# Mutating a minibinder against a putative nickel-responsive regulator

The target is a putative nickel-responsive regulator from bacteria. Its binding site combines an exposed strand edge with a neighboring helix.

Target sequence: MKKIKNAAADRLVRFSVSLEQKLLNVLDSHVRSMNYPTRSEALRDLIKEIAVDKEWTGGARVAAVATIVYDHHRHAVVDKLLEIQHDAGDVIISSQHVHLDCDNCLEIIAVRGPASKIKDFFRRLKTIKGIKHASLSRATLGSQIP

The 63-residue starting binder: QERVVTYIAPPGFYGSDEAFEEYVAREVARVLRVYPDYEEPYDIEYEKDEEGTWTATVVFEKK

Here is the predicted structure of the unmutated complex.
Amino acid sequence: MKKIKNAAADRLVRFSVSLEQKLLNVLDSHVRSMNYPTRSEALRDLIKEIAVDKEWTGGARVAAVATIVYDHHRHAVVDKLLEIQHDAGDVIISSQHVHLDCDNCLEIIAVRGPASKIKDFFRRLKTIKGIKHASLSRATLGSQIP
Amino acid sequence: QERVVTYIAPPGFYGSDEAFEEYVAREVARVLRVYPDYEEPYDIEYEKDEEGTWTATVVFEKK
Repeated sequence: MKKIKNAAADRLVRFSVSLEQKLLNVLDSHVRSMNYPTRSEALRDLIKEIAVDKEWTGGARVAAVATIVYDHHRHAVVDKLLEIQHDAGDVIISSQHVHLDCDNCLEIIAVRGPASKIKDFFRRLKTIKGIKHASLSRATLGSQIP
Repeated sequence: QERVVTYIAPPGFYGSDEAFEEYVAREVARVLRVYPDYEEPYDIEYEKDEEGTWTATVVFEKK
């Protein structure tokens, strides 16, 4: 059953800006490449990116995805991965273990918690001897983003 | 707290459903050795989709 939407949602606010032509060209190139319908929509997304970055630098609770590739036959690597994830405790939401070939596993680890704890967890993963690839995609829990 | 782990193998990666299930059993045993504070999973949800992709979903819970 659908809930009735709150009619008191925030209104749009207008403002104007002056930019050097070279900077406006950068914005317009972005608008075109991403197929935004307007500059306003592009700016809205860029400002949301700033807000998420502030969450991460301000130590807020955030979300992220860690992606690693390793040889799953190397038991020392696998055991260390499990230890680090166990030590991270409630930061770990879930993981996926995907066979890429007979040796290599892609592991996708969804996490949430204080940004500092997630950064520490990822640093420990990245430094495991034998990890072939590690990356962290920073996200937000969403509640503070309009 | 729960921790959800999913194991995925592409079509044809294992020679049989039993071979995939044996892989998952070995991985679960490894997790429980490292996480002695977790219960043995009550049930494991095994699926194979239309393309033949195997999926197993395991929910680990603390004691």

Target residues named here are all numbered above 70; lower numbers belong to the binder. The binder's first strand pairs with target Ser95, His97 and His99, while its helix lies against Leu82.

All structures and binding changes come from computer prediction, with nothing measured. Each variant is built on and compared with the working design, the best so far.

## R3F, V4I and V5S

Arg3 hydrogen-bonds to the target backbone at Gln85 and Gly89 and touches Ile92, Val4 pairs with Ser95, and Val5 grazes Ser95 and His97. With these mutations, would the modelled binder hold on more firmly?

Yes, and this becomes the working design. Phe3 makes only light contact, but Ile4 adds backbone pairing with Ile93, Ser5 hydrogen-bonds to Ser95, and Tyr35 bonds to the His86 backbone. Better strand pairing may explain the shared gain.

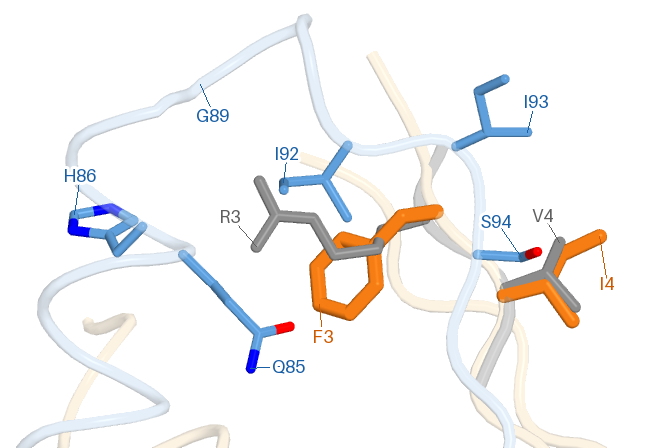
R3F and V4I near target Gln85, Ile92 and Ile93, with old side chains gray, new ones orange and target residues blue. Each close-up shows one of several predicted models, with close polar atoms joined by dashes; the discussion ignores those that don't recur across predictions.

## S5I, Y35M and D37N

Ser5 hydrogen-bonds to target Ser95, Tyr35 to the Leu82 and His86 backbone, and Asp37 to His86. Should we expect these mutations to boost binding?

No, expect a steep decline. Ile5 rests on His97 and Met35 on Leu82, Gln85 and His86, while Asn37 only brushes His86. Some of the lost hydrogen bonds probably matter.

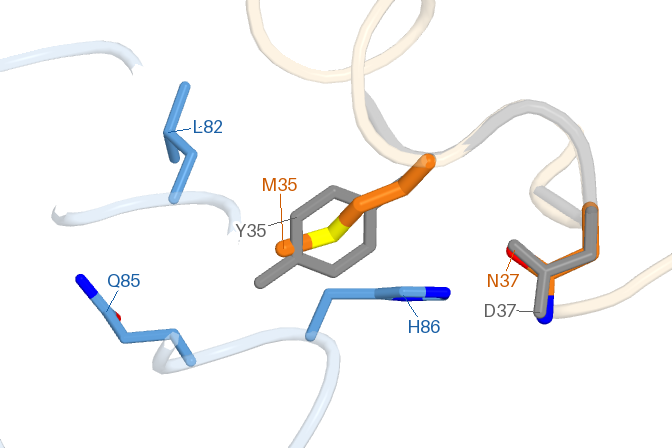
Y35M and D37N beside target Leu82, Gln85 and His86.

## I4A, Y7H and D37S

Ile4 pairs with target Ile93 and Ser95, Tyr7 lies against His97, and Asp37 bonds to His86. Can this variant out-bind the working design?

No, it is predicted to fall far short. The binder cannot be placed reliably, so contacts offer no explanation.

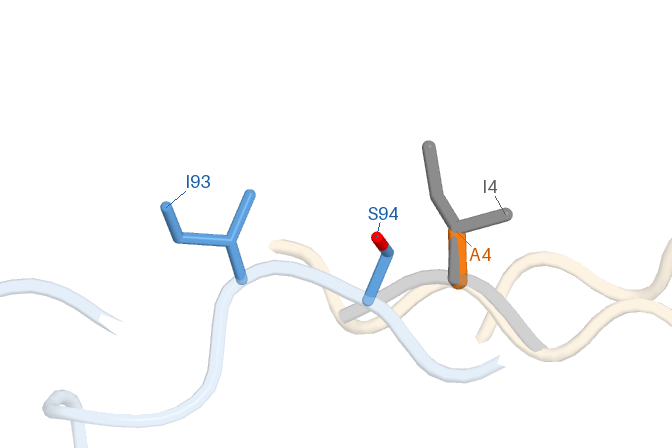
I4A beside target Ile93 and Ser94.

## F3L, I4S and R30K

Phe3 grazes target Ile92 and Ile93, and Ile4 pairs with Ile93 and Ser95. On the helix, Arg30 touches His75, Val78 and Leu82 and forms a salt bridge with Asp79. Do these mutations strengthen, weaken or preserve binding?

They weaken it greatly, by this estimate. Leu3 meets Ile92 and Ser4 meets Ser94, but the Ile93 pairing disappears. Lys30 lacks the salt bridge, and Val31 and Tyr35 leave Leu82. Lysine may be a poor substitute for arginine's longer reach and broad charged tip.

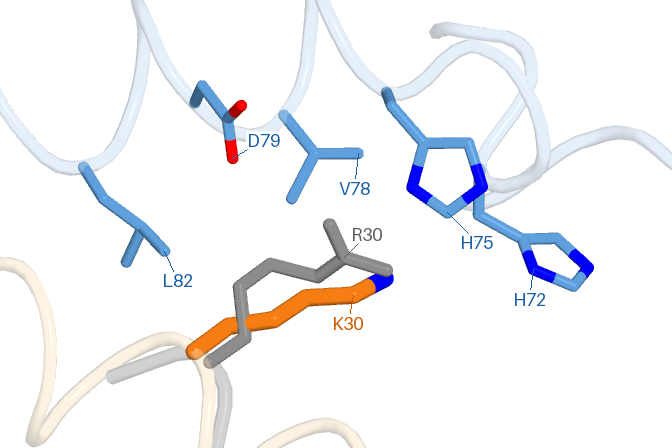
R30K near target His75, Val78, Asp79 and Leu82.

## T6S, Y7T and Y35N

Thr6 pairs with target Ser95 and His97 and touches Gln96, Tyr7 meets His97, and Tyr35 holds Leu82 and His86. Would these smaller residues give a firmer grip?

No, the predicted grip is far weaker. No trustworthy arrangement emerges, leaving the cause open.

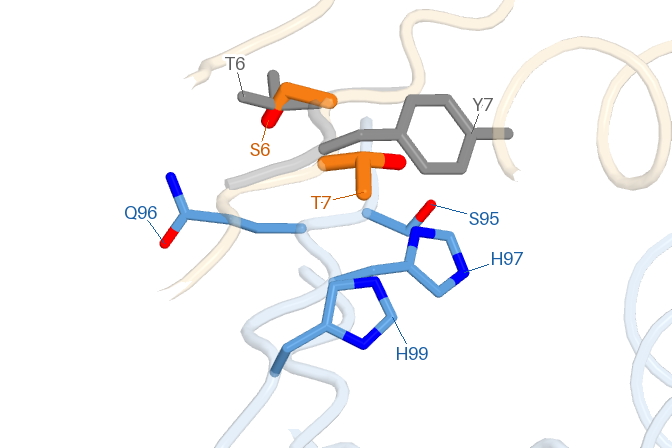
T6S and Y7T along target Ser95, Gln96 and His97.

## Y35M

Loop residue Tyr35 rests on target Leu82 and His86 and hydrogen-bonds to their backbone. Should we expect a boost from methionine alone?

Yes, a boost is predicted, and Y35M joins the working design. Met35 keeps the packing without the hydrogen bonds, and Ile8 gains contact with Gln96. A flexible, nonpolar side chain may fit here more easily. The earlier loss involving Y35M therefore points toward S5I, D37N or the combination.

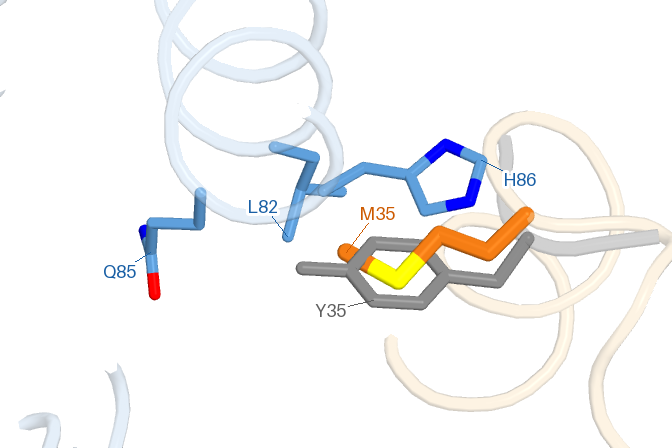
Y35M beside target Leu82, Gln85 and His86.

## I4V, A9S and V31I

Ile4 pairs with target Ile93 and Ser95, Ala9 brushes His99, and Val31 sits on Leu82. Can this variant beat the working design?

No, its computed binding is far poorer. Ile31 keeps Leu82, Ser9 and Pro10 meet His99, and Phe13 reaches Leu100, but Val4 loses the Ile93 pairing. The starting valine lacked it too, suggesting that isoleucine helps seat this end of the strand.

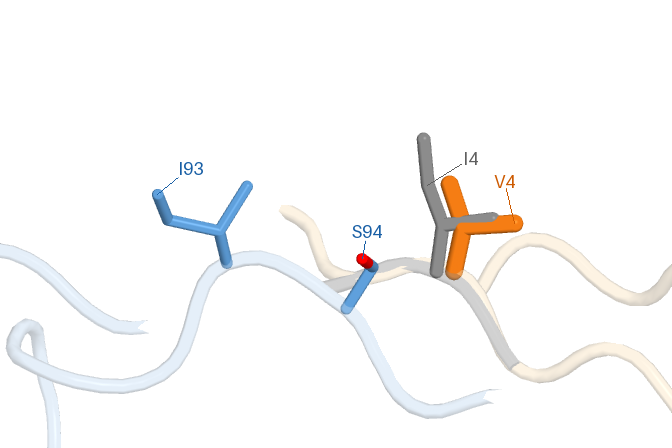
I4V next to target Ile93 and Ser94.

## E2L, Y23K and D37E

Glu2 grazes target Ile92, helix residue Tyr23 leans on His99, and Asp37 bonds to His86. Is binding likely to rise, fall or hold?

It falls sharply in the prediction. Leu2 makes little contact and Glu37 keeps the His86 bond, but Lys23 leaves His99, and a salt bridge from Arg33 to Asp79 disappears. Losing aromatic packing against histidine may contribute.

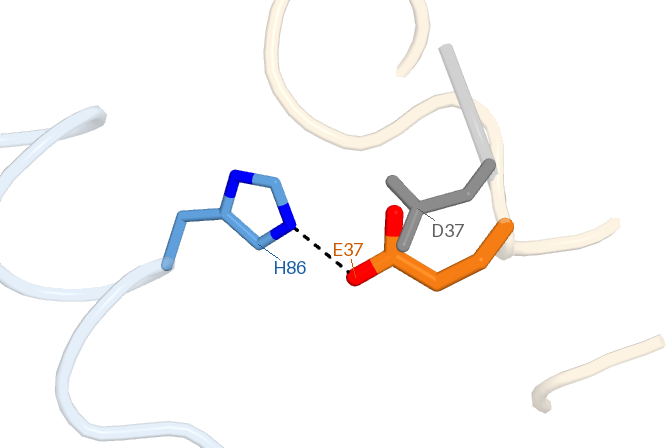
D37E beside target His86.

## F3L, Y7S and R33K

In the working design, Phe3 now rests on target Ile92, Tyr7 touches His97, and Arg33 bridges to Asp79. With these replaced, would the binder hold more tightly?

No, much less tightly, as modelled. Its position is too uncertain to assign a cause, though losing Tyr7's ring again accompanies a large drop.

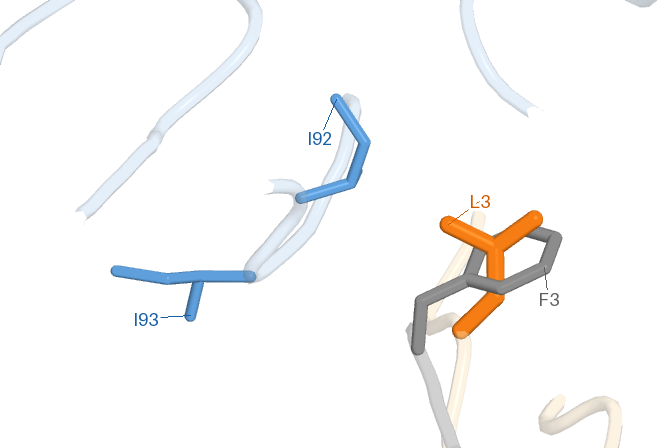
F3L near target Ile92 and Ile93.

## G15P

Gly15 lies in a loop with no lasting target contact. Should we expect a rigid proline to improve binding?

No, expect about the same. Pro15 also stays clear of the target, which probably explains the tie, and it is not kept.

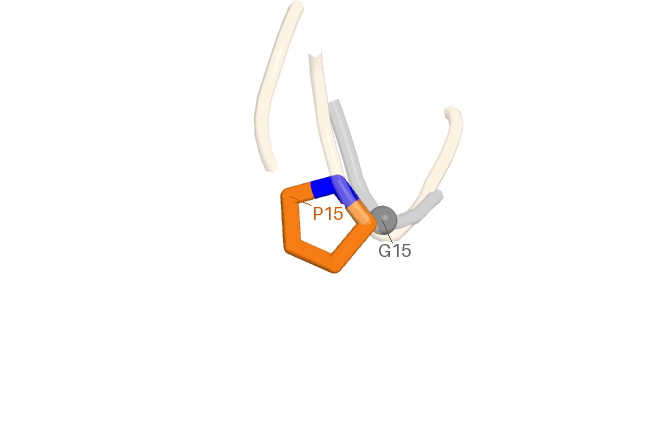
G15P, with no target residue close enough to draw.

## I4T, V34K and M35T

Ile4 pairs with the target strand, Val34 touches Leu82 and Glu83, and Met35 covers Leu82 and His86. Can this more polar variant out-bind the working design?

No, it falls well short in the prediction, with no dependable placement. Reduced nonpolar cover for Leu82 is one possible reason.

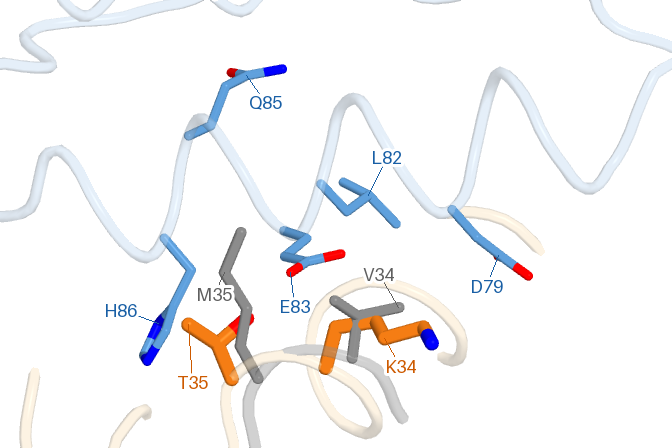
V34K and M35T near target Leu82, Glu83 and His86.

## A29R

Helix residue Ala29 has no persistent contact with the target. Does arginine strengthen, weaken or preserve binding?

It roughly preserves it, by this estimate. Arg29 finds no steady partner for its charge, and the working design stays unchanged.

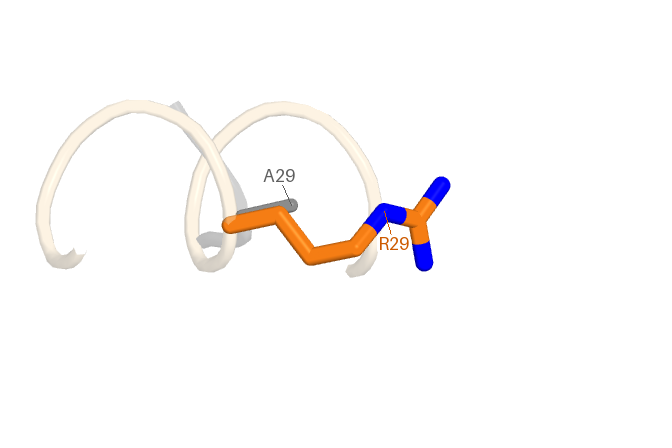
A29R, with no target residue within drawing range.

## Q1K, I4Y and I8T

Gln1 touches target Asp90, and Ile4 pairs with Ile93 and Ser95. Ile8 pairs with His97 and His99 while resting on Gln96 and Val98. Would these mutations tighten the hold?

No, the predicted hold loosens. Lys1 leaves Asp90, while Tyr4 keeps its pairing and adds contact with Ser94. Thr8 retains its pairing and Val98 but loses Gln96, perhaps because it is smaller and more polar.

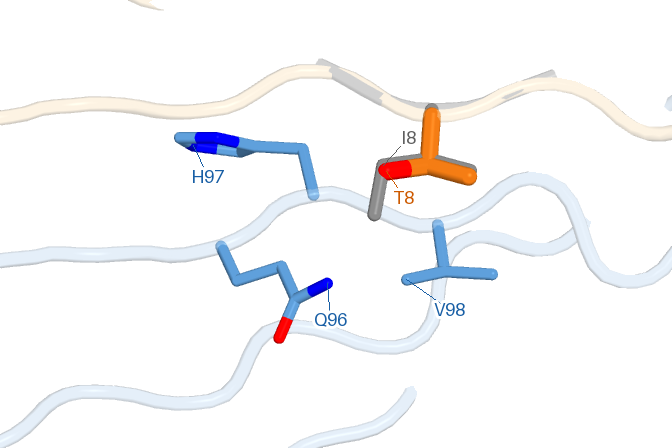
I8T against target Gln96, His97 and Val98.

## I4V, V31L and M35F

Ile4 pairs with the target strand, Val31 and Met35 share Leu82, and Met35 also meets His86. Is a boost to be expected here?

No, expect a large decline. Bulkier residues might crowd Leu82, but without a reliable complex that remains a guess.

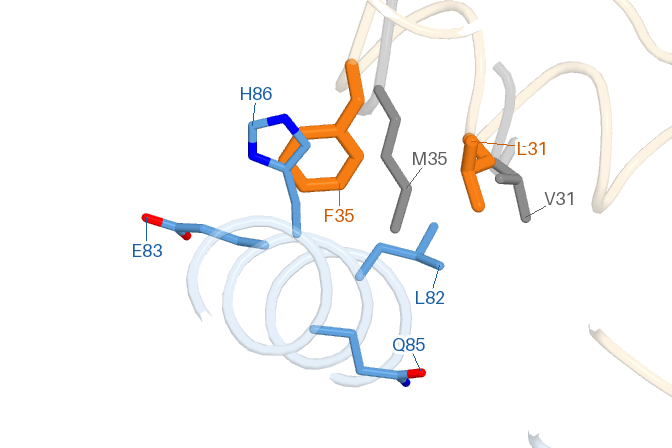
M35F and V31L near target Leu82, Glu83 and His86.

## I4D, D37T and Y38N

Ile4 pairs with target Ile93 and Ser95, Asp37 bonds to His86, and Tyr38 skims that histidine. Can this variant outdo the working design?

No, its computed binding lags far behind. It settles into no convincing position, so the mutations cannot be judged by their contacts.

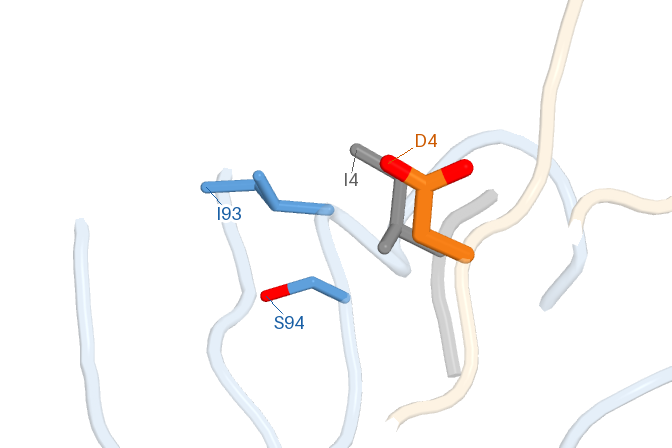
I4D near target Ile93 and Ser94.

## V34L

Val34, on the binder's helix, nestles against target Leu82 and Glu83. What is the best estimate for leucine: stronger, weaker or unchanged binding?

Weaker, by prediction. Leu34 keeps Leu82 but trades Glu83 for Asp79, and Arg30 loses His75. The longer side chain seems to disturb the fit between the helices.

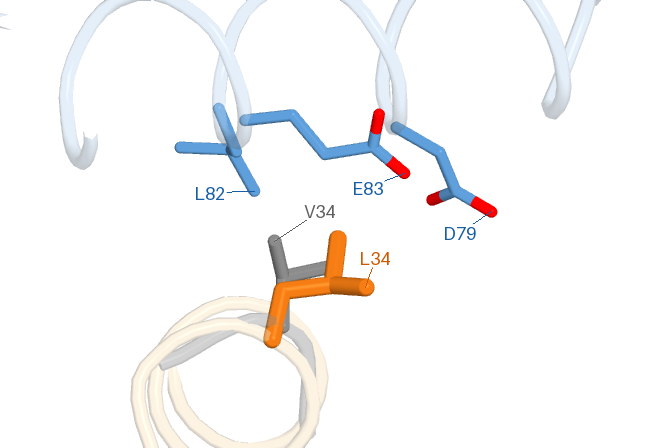
V34L beside target Asp79, Leu82 and Glu83.

## Y7S, I8L and V34I

Tyr7 lies on target His97, Ile8 on Gln96 and Val98, and Val34 on Leu82 and Glu83. Would these mutations make the binder cling more firmly?

No, far less firmly, as computed. Ile34 adds Asp79, but Ser7 scarcely reaches His97 and Leu8 loses Gln96. The hydrogen bonds from Ile4 to Ile93 and Ser5 to Ser95 also vanish, suggesting that side-chain packing supports pairing farther along the strand.

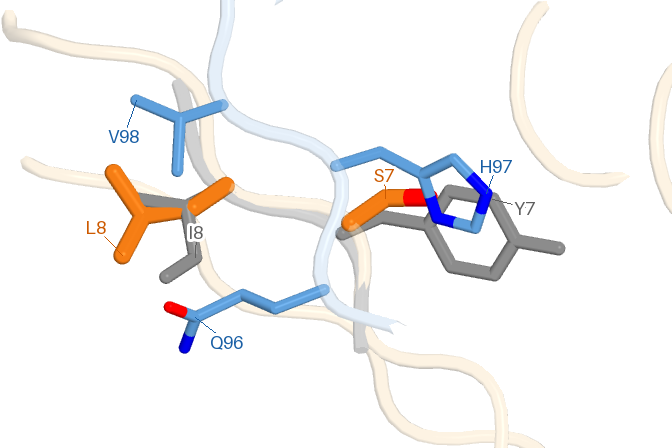
I8L and Y7S along target Gln96, His97 and Val98.

## Q1G, E39R and W54R

Gln1 touches target Asp90, while Glu39 in a loop and Trp54 in the third strand make no lasting contact. Should we expect better binding?

Yes, a gain is predicted, and these mutations are kept. None of the new residues steadily touches the target, so contacts do not explain it.

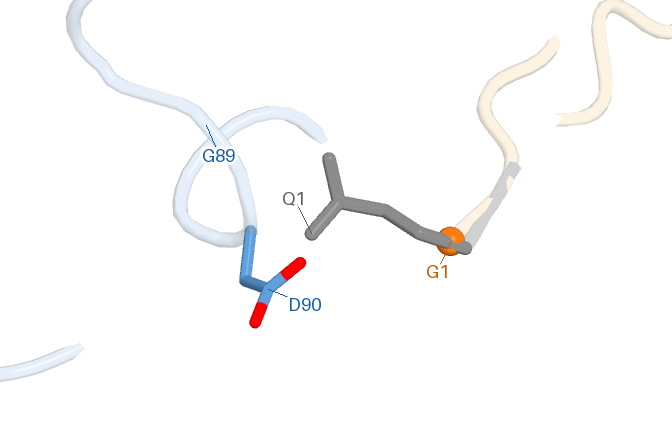
Q1G near target Gly89 and Asp90.

## What this target wants from a binder

The best design carries Q1G, R3F, V4I, V5S, Y35M, E39R and W54R. Its interface is confidently modelled, and its predicted binding is far better than the starting design's.

Final sequence: GEFISTYIAPPGFYGSDEAFEEYVAREVARVLRVMPDYREPYDIEYEKDEEGTRTATVVFEKK

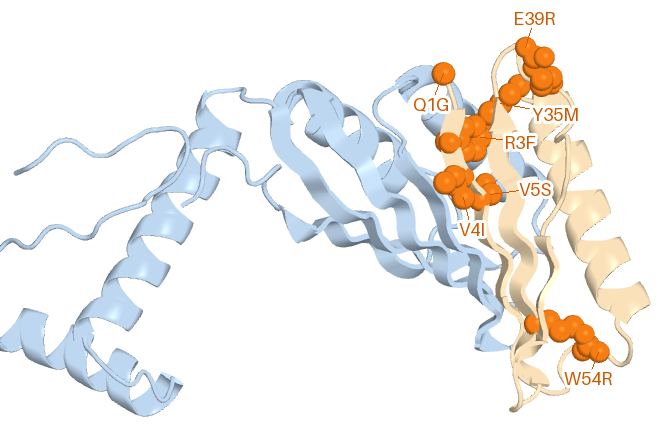
The final complex, with the target pale blue, the binder pale orange and side chains that differ from the start as orange spheres.

The predictions favor a binder strand paired with the target from Ile93 to His99. Along it, they favor nonpolar Phe3 near Ile92, Ile4 beside Ile93, a small hydrogen-bonding Ser5 at Ser95, Thr6 against Gln96, aromatic Tyr7 on His97, and branched Ile8 across Gln96 and Val98. The rings of Pro10, Phe13, Tyr14 and Tyr23 surround His99.

Against the target helix, they favor Arg30 and Arg33 for acidic Asp79, compact Val31 and Val34 with flexible Met35 around Leu82, and Asp37 bonded to His86.

They disfavor leucine at position 34. Variants that shrink Ile4, replace Tyr7, Ile8 or Asp37, or swap the interface arginines for lysine also fare poorly, though those mutations always come with others and their individual costs remain uncertain.